# A minibinder against the conjugative transposon protein TraO

The binder covers a patch of strands and adjoining loops on TraO, a conjugative transposon protein from Flavobacteriales. This surface mixes aliphatic and aromatic side chains with charged residues and stretches of backbone available for hydrogen bonding. The target sequence used here may be a single domain of the protein.

Target sequence: MKQFIYTVLIVLLNITSTTAQRMLPKQKGLEITAGLLSNVQKTTDYYISAAMTVNSKKGNYQLWSFEYSQKQHVYKSTTIPQETYTMEGGYSFFLLGDAQKNIVLNFGLTGIMGYESLNRGETMLYDGAEMISKNNFIYGAGGRLTLETYLSDRMVLLIQARTKVYWNTDLEQFRPSLGLGLRFNF

Starting minibinder, 69 residues: GKLDKKKIKFIKAEKDGDVYNYYFKDEDGYYYVFSSKGRPLSEKEAIVAIKNPSYQYLIFRVKKEDVEN

Predicted complex (target, then binder):
Amino acid sequence: MKQFIYTVLIVLLNITSTTAQRMLPKQKGLEITAGLLSNVQKTTDYYISAAMTVNSKKGNYQLWSFEYSQKQHVYKSTTIPQETYTMEGGYSFFLLGDAQKNIVLNFGLTGIMGYESLNRGETMLYDGAEMISKNNFIYGAGGRLTLETYLSDRMVLLIQARTKVYWNTDLEQFRPSLGLGLRFNF
Amino acid sequence: GKLDKKKIKFIKAEKDGDVYNYYFKDEDGYYYVFSSKGRPLSEKEAIVAIKNPSYQYLIFRVKKEDVEN
């Protein structure tokens, strides 16, 4: 009798503890994401991002990230890199998820600042053509929708659709992207 | 953009392999080009593209002889 009761309690505690190990307030996460940028020139344009997350209440979290992105532009027979180096800070809101939190959907809003480098600083081309766009410090805001799938209580797979709006740039203001990521919670 | 308030005249489009080059002249006599590997643009689309502040093309200033010769 007592042995069976203890076994049942231990199992129930483990089940409860397991389901309570997700979306813990103040839990930190390290997140690596990579994806593709929208483009019109049939080039492979990409980003890579690293972020720290800090869980708050109700499945929400702060995020703080650094990102590198590269787009390729064409000039006649050559390509010209547009590179961005940005920092983001913001907040992600829980929208919906299943009862066990295996799959959740989050919406995020961020502030962005950084630097945009064109042709790695070279404005004159081999043929004397002069690029009329320049390197700039850039700033903006971002929105993101993140589908999060818990592979375990600590490892989360991410599918992320983003759009960023930039100011003080000589190039595209609106920059949508789609990517994948992994978060390790600790 | 940098050219959205200028009067820009389309000069020509030039295909070189899979790249299209679109050439323009402004009211002050300066010449410009942008290149694309996408679908070919009409004259109207190319004018919108060079003047649109949110477009995805780099624009270069070039010499007259590189356009008209």

All structures and all changes in binding described here come from computation on predicted interfaces, and none is measured.

In the starting design, binder residues Val19, Val33, Ser35 and Lys37 lie against the target stretch from Val74 to Lys76. A binder loop running from Gln56 to Val62 reaches from target Val40 across to the segment from Ala129 to Ile132, and binder Lys2 and Leu3 also meet target Ile132. Each variant makes one change to the reference, meaning the best design so far, and is judged against it. Changes are always in the binder.

## The strand face and the long binder loop

Asn21 to Asp is a probable wash for predicted binding to the target. On the binder's second strand, Asn21 only grazes target Lys76, whereas Asp rests against it. A carboxylate beside a lysine looks attractive, but the cost of drawing either charge out of water may cancel the benefit. The starting design remains the reference.

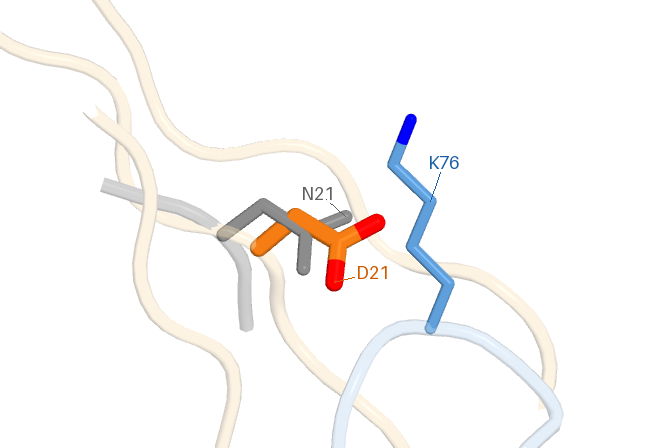
Binder Asn21 to Asp beside target Lys76, with the old side chain in gray, the new one in orange and the target in blue. Dashes in these pictures mark polar contacts in a single prediction; the text follows the consensus of the predictions, so the two can differ.

With Phe60 to Ser, the modelled association of the binder with the target seems to improve. In the binder loop, Phe60 lies against target Tyr75, Leu125, Ala129, Glu130 and Met131, all of which Ser only brushes. Binder Leu58 also loses its contact with target Leu171, and binder Arg61 its salt bridge to target Glu130. These losses do not explain a gain, although one possibility is that the large ring crowds the loop and a small residue lets it settle. Ser60 is carried forward in the new reference.

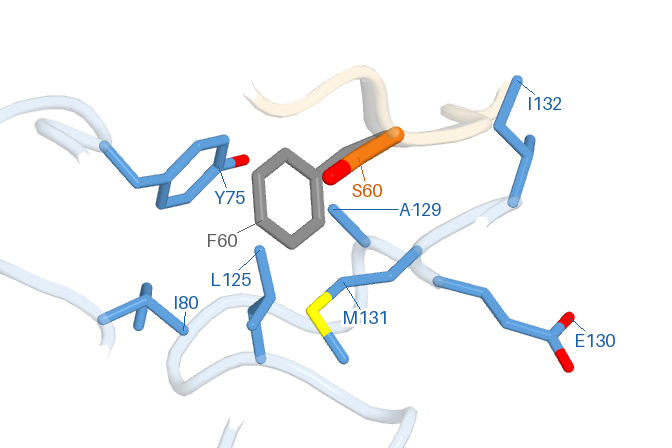
Binder Phe60 to Ser among target Tyr75, Leu125 and Ala129 to Ile132.

In the Ser60 to Ile variant, the predicted interaction with the target is weakened. Ile restores close contact with target Tyr75, Leu125, Ala129 and Met131. However, the backbone hydrogen bond between binder Ile59 and target Ile132 disappears, as does the contact of binder Val62 with target Ala129. This suggests that filling the site with a branched side chain pushes neighbouring residues out of place. The reference keeps Ser60.

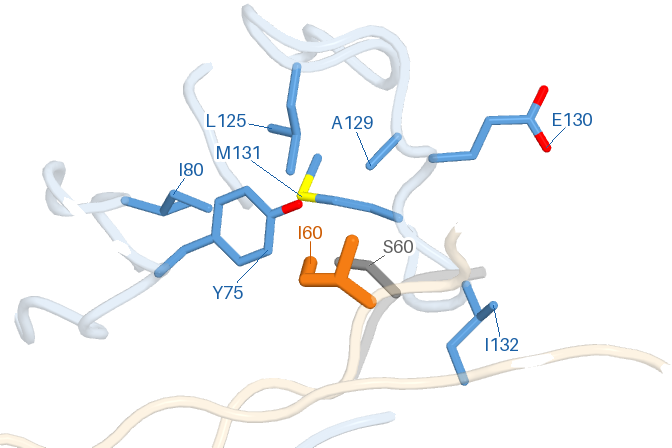
Binder Ser60 to Ile with target Tyr75, Leu125, Ala129, Met131 and Ile132.

The sequence containing Gln56 to Asn is predicted to bind the target about as tightly as the reference. There, loop residue Gln56 makes only glancing contact with target Asn39, Val40, Gln41, His73 and Glu172. The shorter Asn sits against target Glu172 and hydrogen bonds to its side chain and backbone, while its own backbone bonds to target Gln41 and His73. The new bonds may do little more than replace bonds to water, and Gln56 stays.

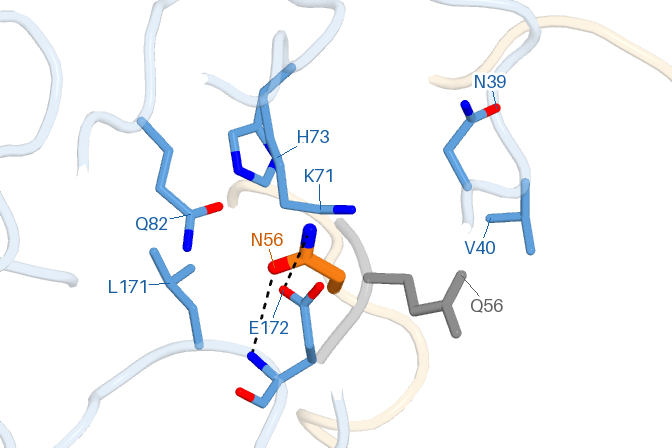
Binder Gln56 to Asn near target Asn39, Val40, His73 and Glu172.

The computed affinity of the Ile59 to Val variant, set against the reference, comes out about even. Either residue at this loop position touches target Ile132 and pairs with it backbone to backbone. The extra carbon of Ile therefore appears to add little, as might be expected where the main chain supplies the hydrogen bond. The change is not kept.

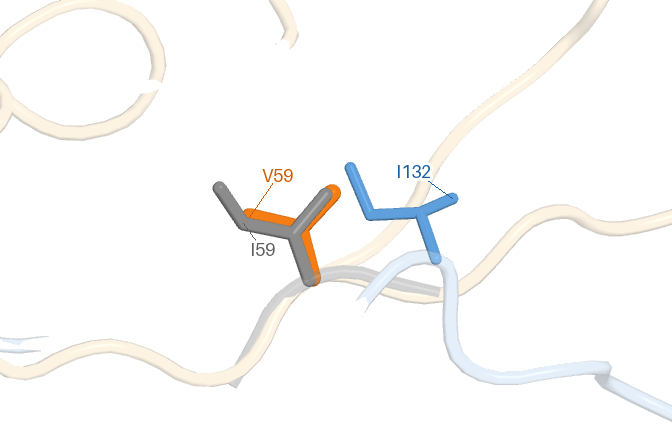
Binder Ile59 to Val next to target Ile132.

Predicted engagement of the target by the Ser60 to Arg variant wanes sharply. Ser sits lightly among target Tyr75, Leu125 and Ala129 to Ile132, but with Arg the binder cannot be placed reliably, so there are no new contacts to read. A long, charged side chain is probably hard to accommodate in this largely nonpolar spot. Ser, the smallest residue tried here, stays in the reference.

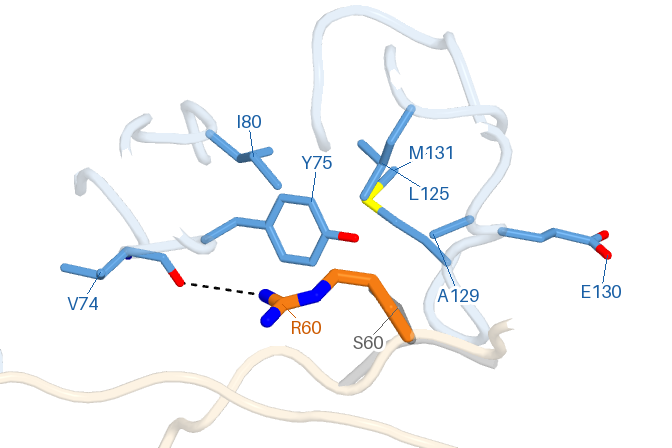
Binder Ser60 to Arg with target Tyr75, Ile80, Leu125 and Met131.

## The target backbone from Glu172 to Phe174

Ser54 to Glu is a probable improvement in predicted binding. Ser54, in the binder loop, scarcely reaches target Glu172, Gln173 and Phe174. Glu lies along target Glu172 and Gln173 and hydrogen bonds to the backbone of Gln173 and Phe174, while binder Pro53 gains a contact with target Leu171. The longer side chain likely brings its carboxylate within reach of backbone amide groups, a good pairing that appears to outweigh the nearby negative charge of target Glu172. The reference now carries both Glu54 and Ser60.

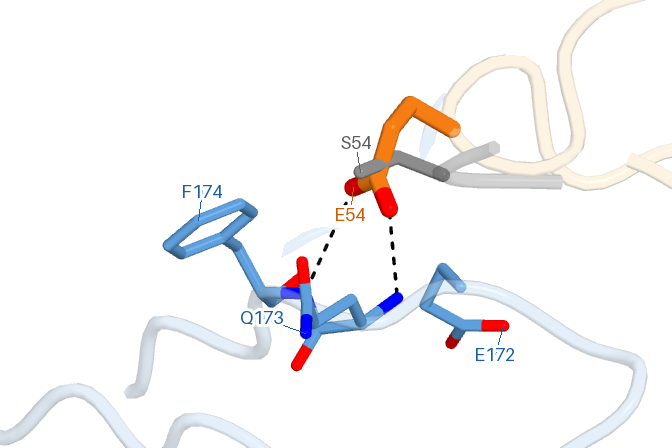
Binder Ser54 to Glu beside target Glu172, Gln173 and Phe174.

## Around target Tyr75 and Ile132

With Ser35 to Tyr, the modelled association with the target seems to deteriorate severely. Ser35, on the binder's third strand, fits against target Val74 and Tyr75 and hydrogen bonds to the backbone of target Lys76. The variant yields no dependable bound arrangement. Tyr also has a hydroxyl, but carries it at the far end of a ring, so it probably cannot make the same bond or fit where the chains approach so closely. Ser35 is retained.

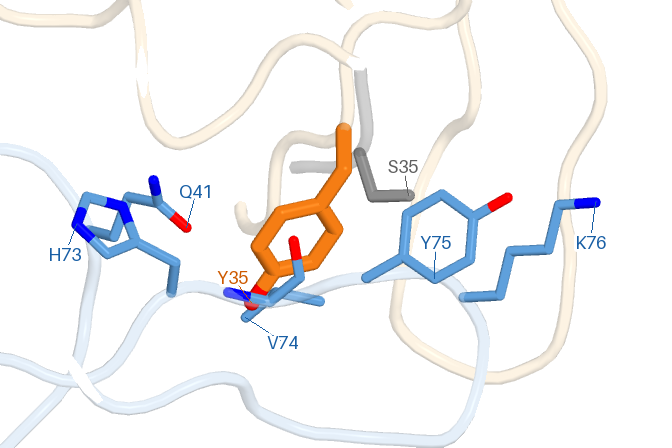
Binder Ser35 to Tyr, laid onto the reference pose, with target Val74, Tyr75 and Lys76.

In the Tyr32 to Leu variant, the predicted interaction is greatly weakened. Tyr32, also on the third strand, contacts target Ile132 in the reference, whereas Leu meets target Tyr75 and Lys76 in a shifted pose. Binder Lys2 loses its hydrogen bond and contact with target Ile132 and its salt bridge to target Asp170. New hydrogen bonds from binder Gly1 to those residues, and from binder Lys2 to target Thr169, do not compensate. The aromatic ring may help set the binder's orientation, and Tyr32 stays.

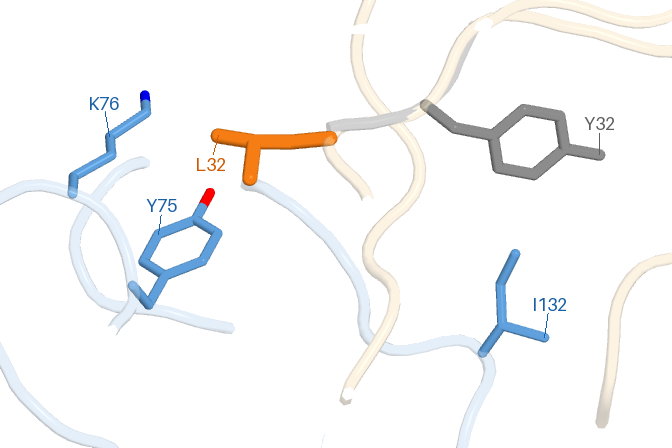
Binder Tyr32 to Leu with target Tyr75, Lys76 and Ile132.

The sequence containing Val19 to Asp is predicted to bind the target far more loosely. Val19, on the second strand, nestles against target Val74 and Lys76, and with Asp the binder's position becomes uncertain. Although the lysine might seem to invite an acid, the contact probably depends on its hydrocarbon stem and the neighbouring valine, both poor partners for a carboxylate. The reference keeps Val19.

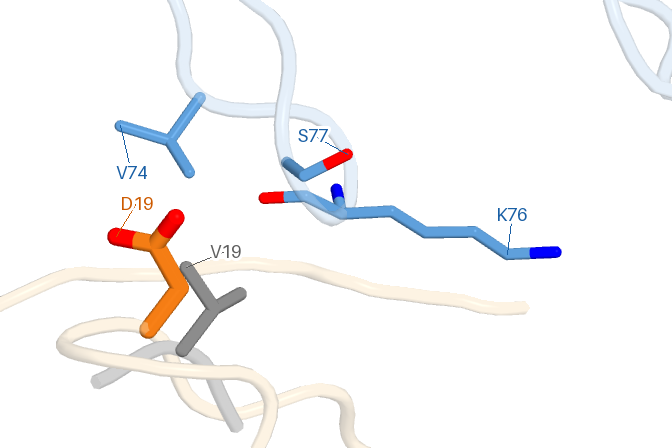
Binder Val19 to Asp near target Val74, Lys76 and Ser77.

The computed affinity of the Ile59 to Val variant, now made with Glu54 present, again comes out level with the reference. Both the backbone hydrogen bond and the side-chain contact with target Ile132 survive. Either branched aliphatic residue seems to serve in both backgrounds, and Ile59 remains.

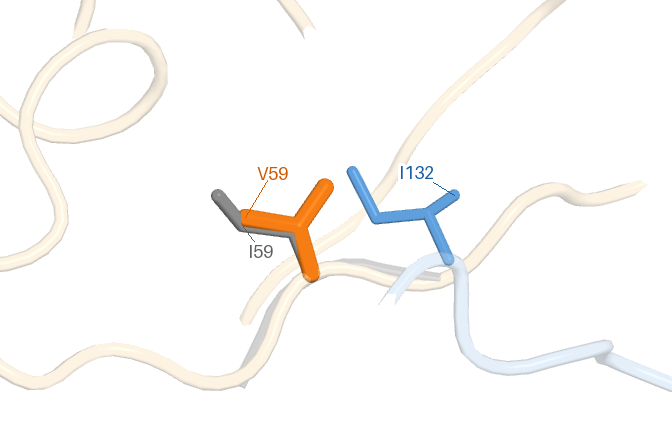
Binder Ile59 to Val alongside target Ile132.

Modelled engagement of the target by the Val33 to Lys variant falls away steeply. Val33, on the third strand, leans on target Tyr75, and no trustworthy complex emerges with Lys. A compact nonpolar side chain suits both a strand and an aromatic neighbour, while Lys would presumably bring excess length and a partly buried charge. Val33 is kept.

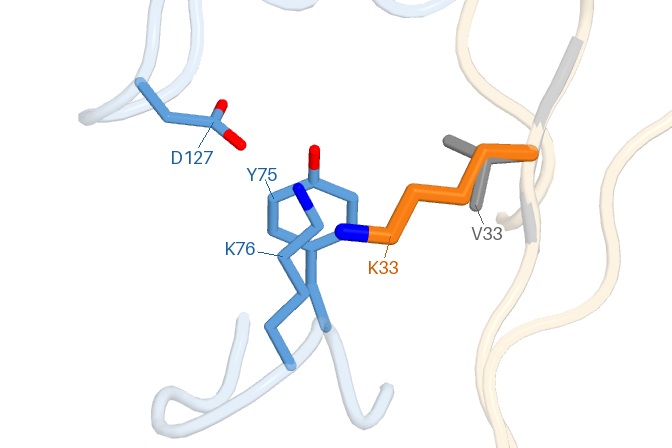
Binder Val33 to Lys, laid onto the reference pose, with target Tyr75, Lys76 and Asp127.

## Around target His73, Lys76 and Gln41

Leu58 to Lys is a probable impairment of predicted binding, and a large one. From the binder loop, Leu58 reaches into a cluster formed by target His73, Ile80, Leu118 and Met131, of which Lys keeps only His73. Binder Gln56 gains a backbone hydrogen bond to target Ser133, and binder Tyr57 meets target His73 and Gln82. Meanwhile binder Lys2, Pro53 and Glu54 lose their packing with target Asp170, Leu171 and Gln173, respectively. The mostly hydrophobic cluster likely rejects the charge, and the loop rearranges in response. Leu58 stays.

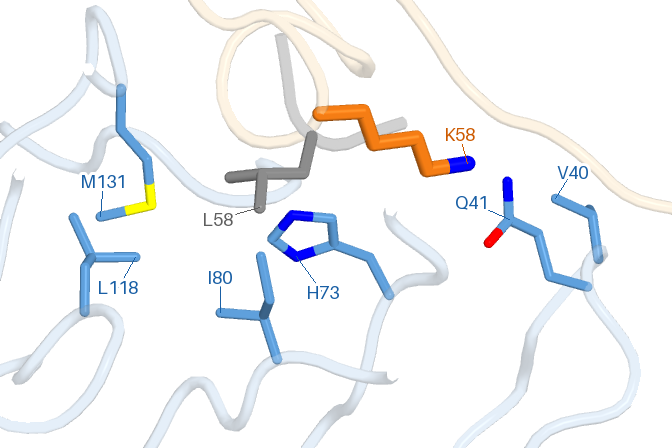
Binder Leu58 to Lys among target His73, Ile80, Leu118 and Met131.

With Asn21 to Arg, the predicted association seems to deteriorate greatly. Asn21 only skims target Lys76, yet the Arg variant has no reliable placement on the target. Since Asp is tolerated here, the likely trouble is the bulk of Arg, its positive charge beside the lysine, or both. A position that contributes little can still do harm, and Asn21 is retained.

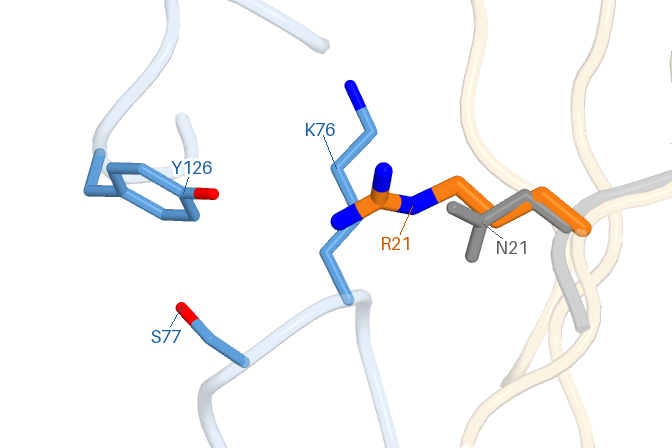
Binder Asn21 to Arg, laid onto the reference pose, with target Lys76, Ser77 and Tyr126.

In the Tyr57 to Leu variant, the computed interaction with the target is weakened. Loop residue Tyr57 rests on target Gln41, while Leu makes only faint contact with target Gln41, His73 and Leu171. Binder Pro53 leaves target Leu171, and binder Glu54 loses its packing with target Gln173 and its hydrogen bond to target Phe174. Binder Asn21 gains contact with target Lys76, which does not make up the difference. The ring may help hold this part of the loop in place, and the change is dropped.

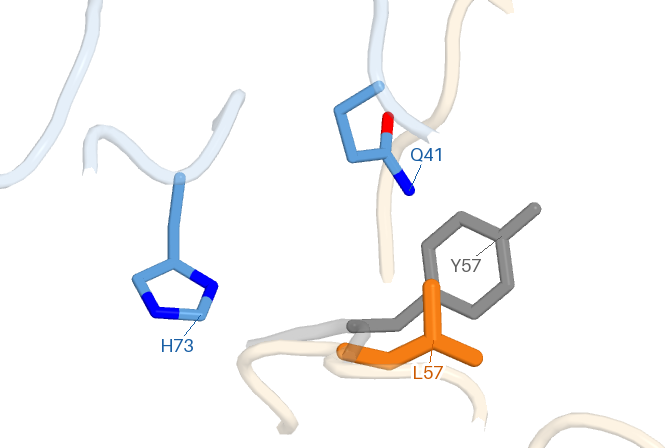
Binder Tyr57 to Leu beside target Gln41 and His73.

The sequence containing Tyr57 to Gln is expected to bind the target more loosely. Gln trades the ring's contact with target Gln41 for a hydrogen bond, and binder Gln56 and Arg61 gain contacts with target Leu171 and Ile132, respectively. However, binder Pro53 again leaves target Leu171, binder Glu54 comes away from target Glu172, and binder Lys2 loses its hydrogen bond to target Ile132. Neither an aliphatic nor a polar substitute matches Tyr, which points to the value of its broad, flat shape. Tyr57 stays.

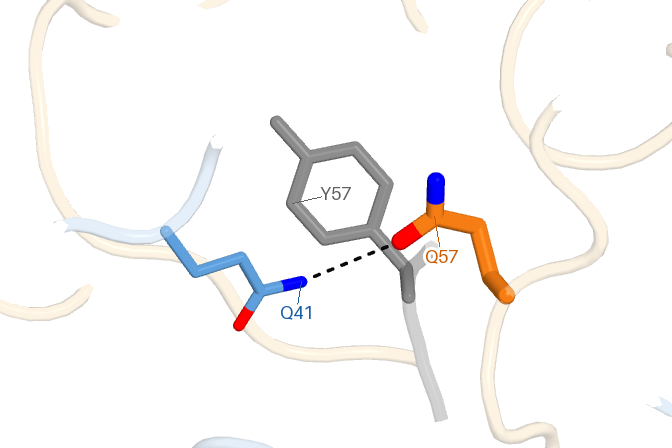
Binder Tyr57 to Gln beside target Gln41.

## Beside target Ile132 and Val40

The predicted affinity of the Tyr32 to Arg variant comes out far behind that of the reference. Tyr32 lies against target Ile132, whereas the Arg variant gives no credible complex to inspect. Because uncharged Leu also fares badly, charge alone is unlikely to be the explanation. The ring itself probably matters, whether for the contact or for the binder's own fold, and the reference keeps it.

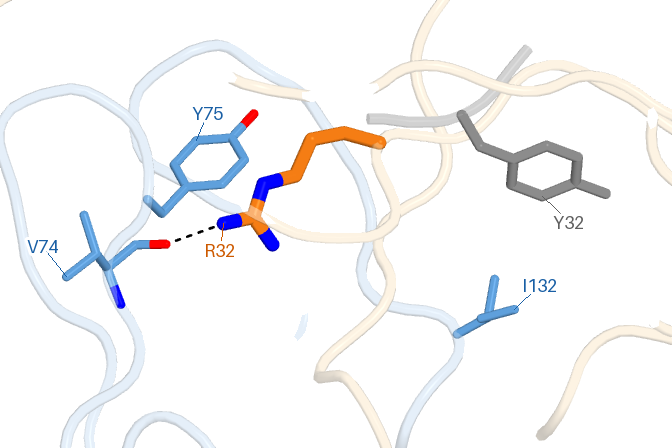
Binder Tyr32 to Arg with target Val74, Tyr75 and Ile132.

Modelled engagement of the target by the Tyr55 to Phe variant persists essentially unchanged. Both rings at this loop position merely brush target Val40, so the hydroxyl appears to add little at the interface. Tyr55 is left in place.

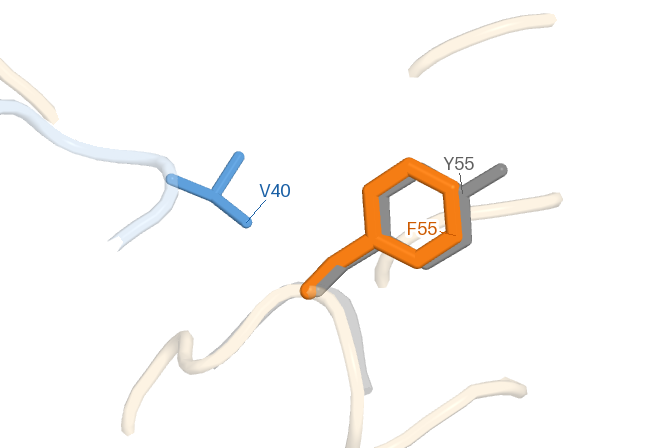
Binder Tyr55 to Phe near target Val40.

## The interface as a whole

The best design carries Phe60 to Ser and Ser54 to Glu. Its predicted binding is far better than that of the starting design, and its interface is modelled with confidence.

Final sequence: GKLDKKKIKFIKAEKDGDVYNYYFKDEDGYYYVFSSKGRPLSEKEAIVAIKNPEYQYLISRVKKEDVEN

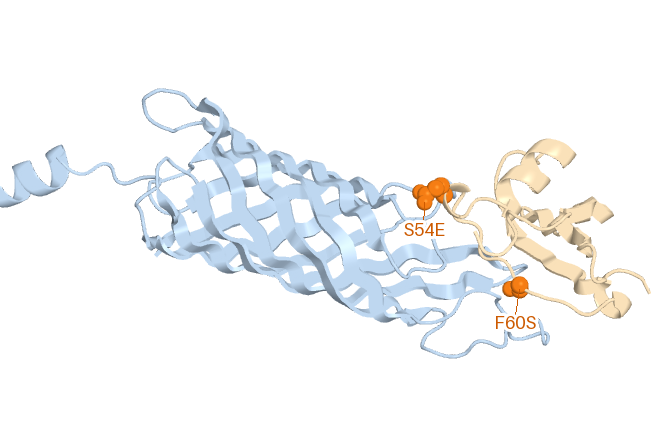
The whole final complex, with the target in pale blue, the binder in pale orange and the changed side chains, Glu54 and Ser60, as orange spheres.

On the binder's strands, the predictions favor compact residues against target Val74 to Lys76: nonpolar Val19 and Val33, and a small hydrogen-bonding Ser35. They also favor the ring of binder Tyr32 beside target Ile132. In the binder loop, they favor hydrophobic Leu58 in the target's His73, Ile80, Leu118 and Met131 cluster, aromatic Tyr57 on target Gln41, a small Ser60, and Glu54 reaching the backbone of target Gln173 and Phe174. Binder Ile59 and Arg61 pair through their backbones with target Ile132 and Glu130.

Conservative changes at binder positions 21, 55, 56 and 59 make little predicted difference. The predictions favor avoiding bulk at binder positions 35 and 60, Arg at 21, removal of the rings at 32 and 57, and charged replacements for the nonpolar residues at 19, 33 and 58.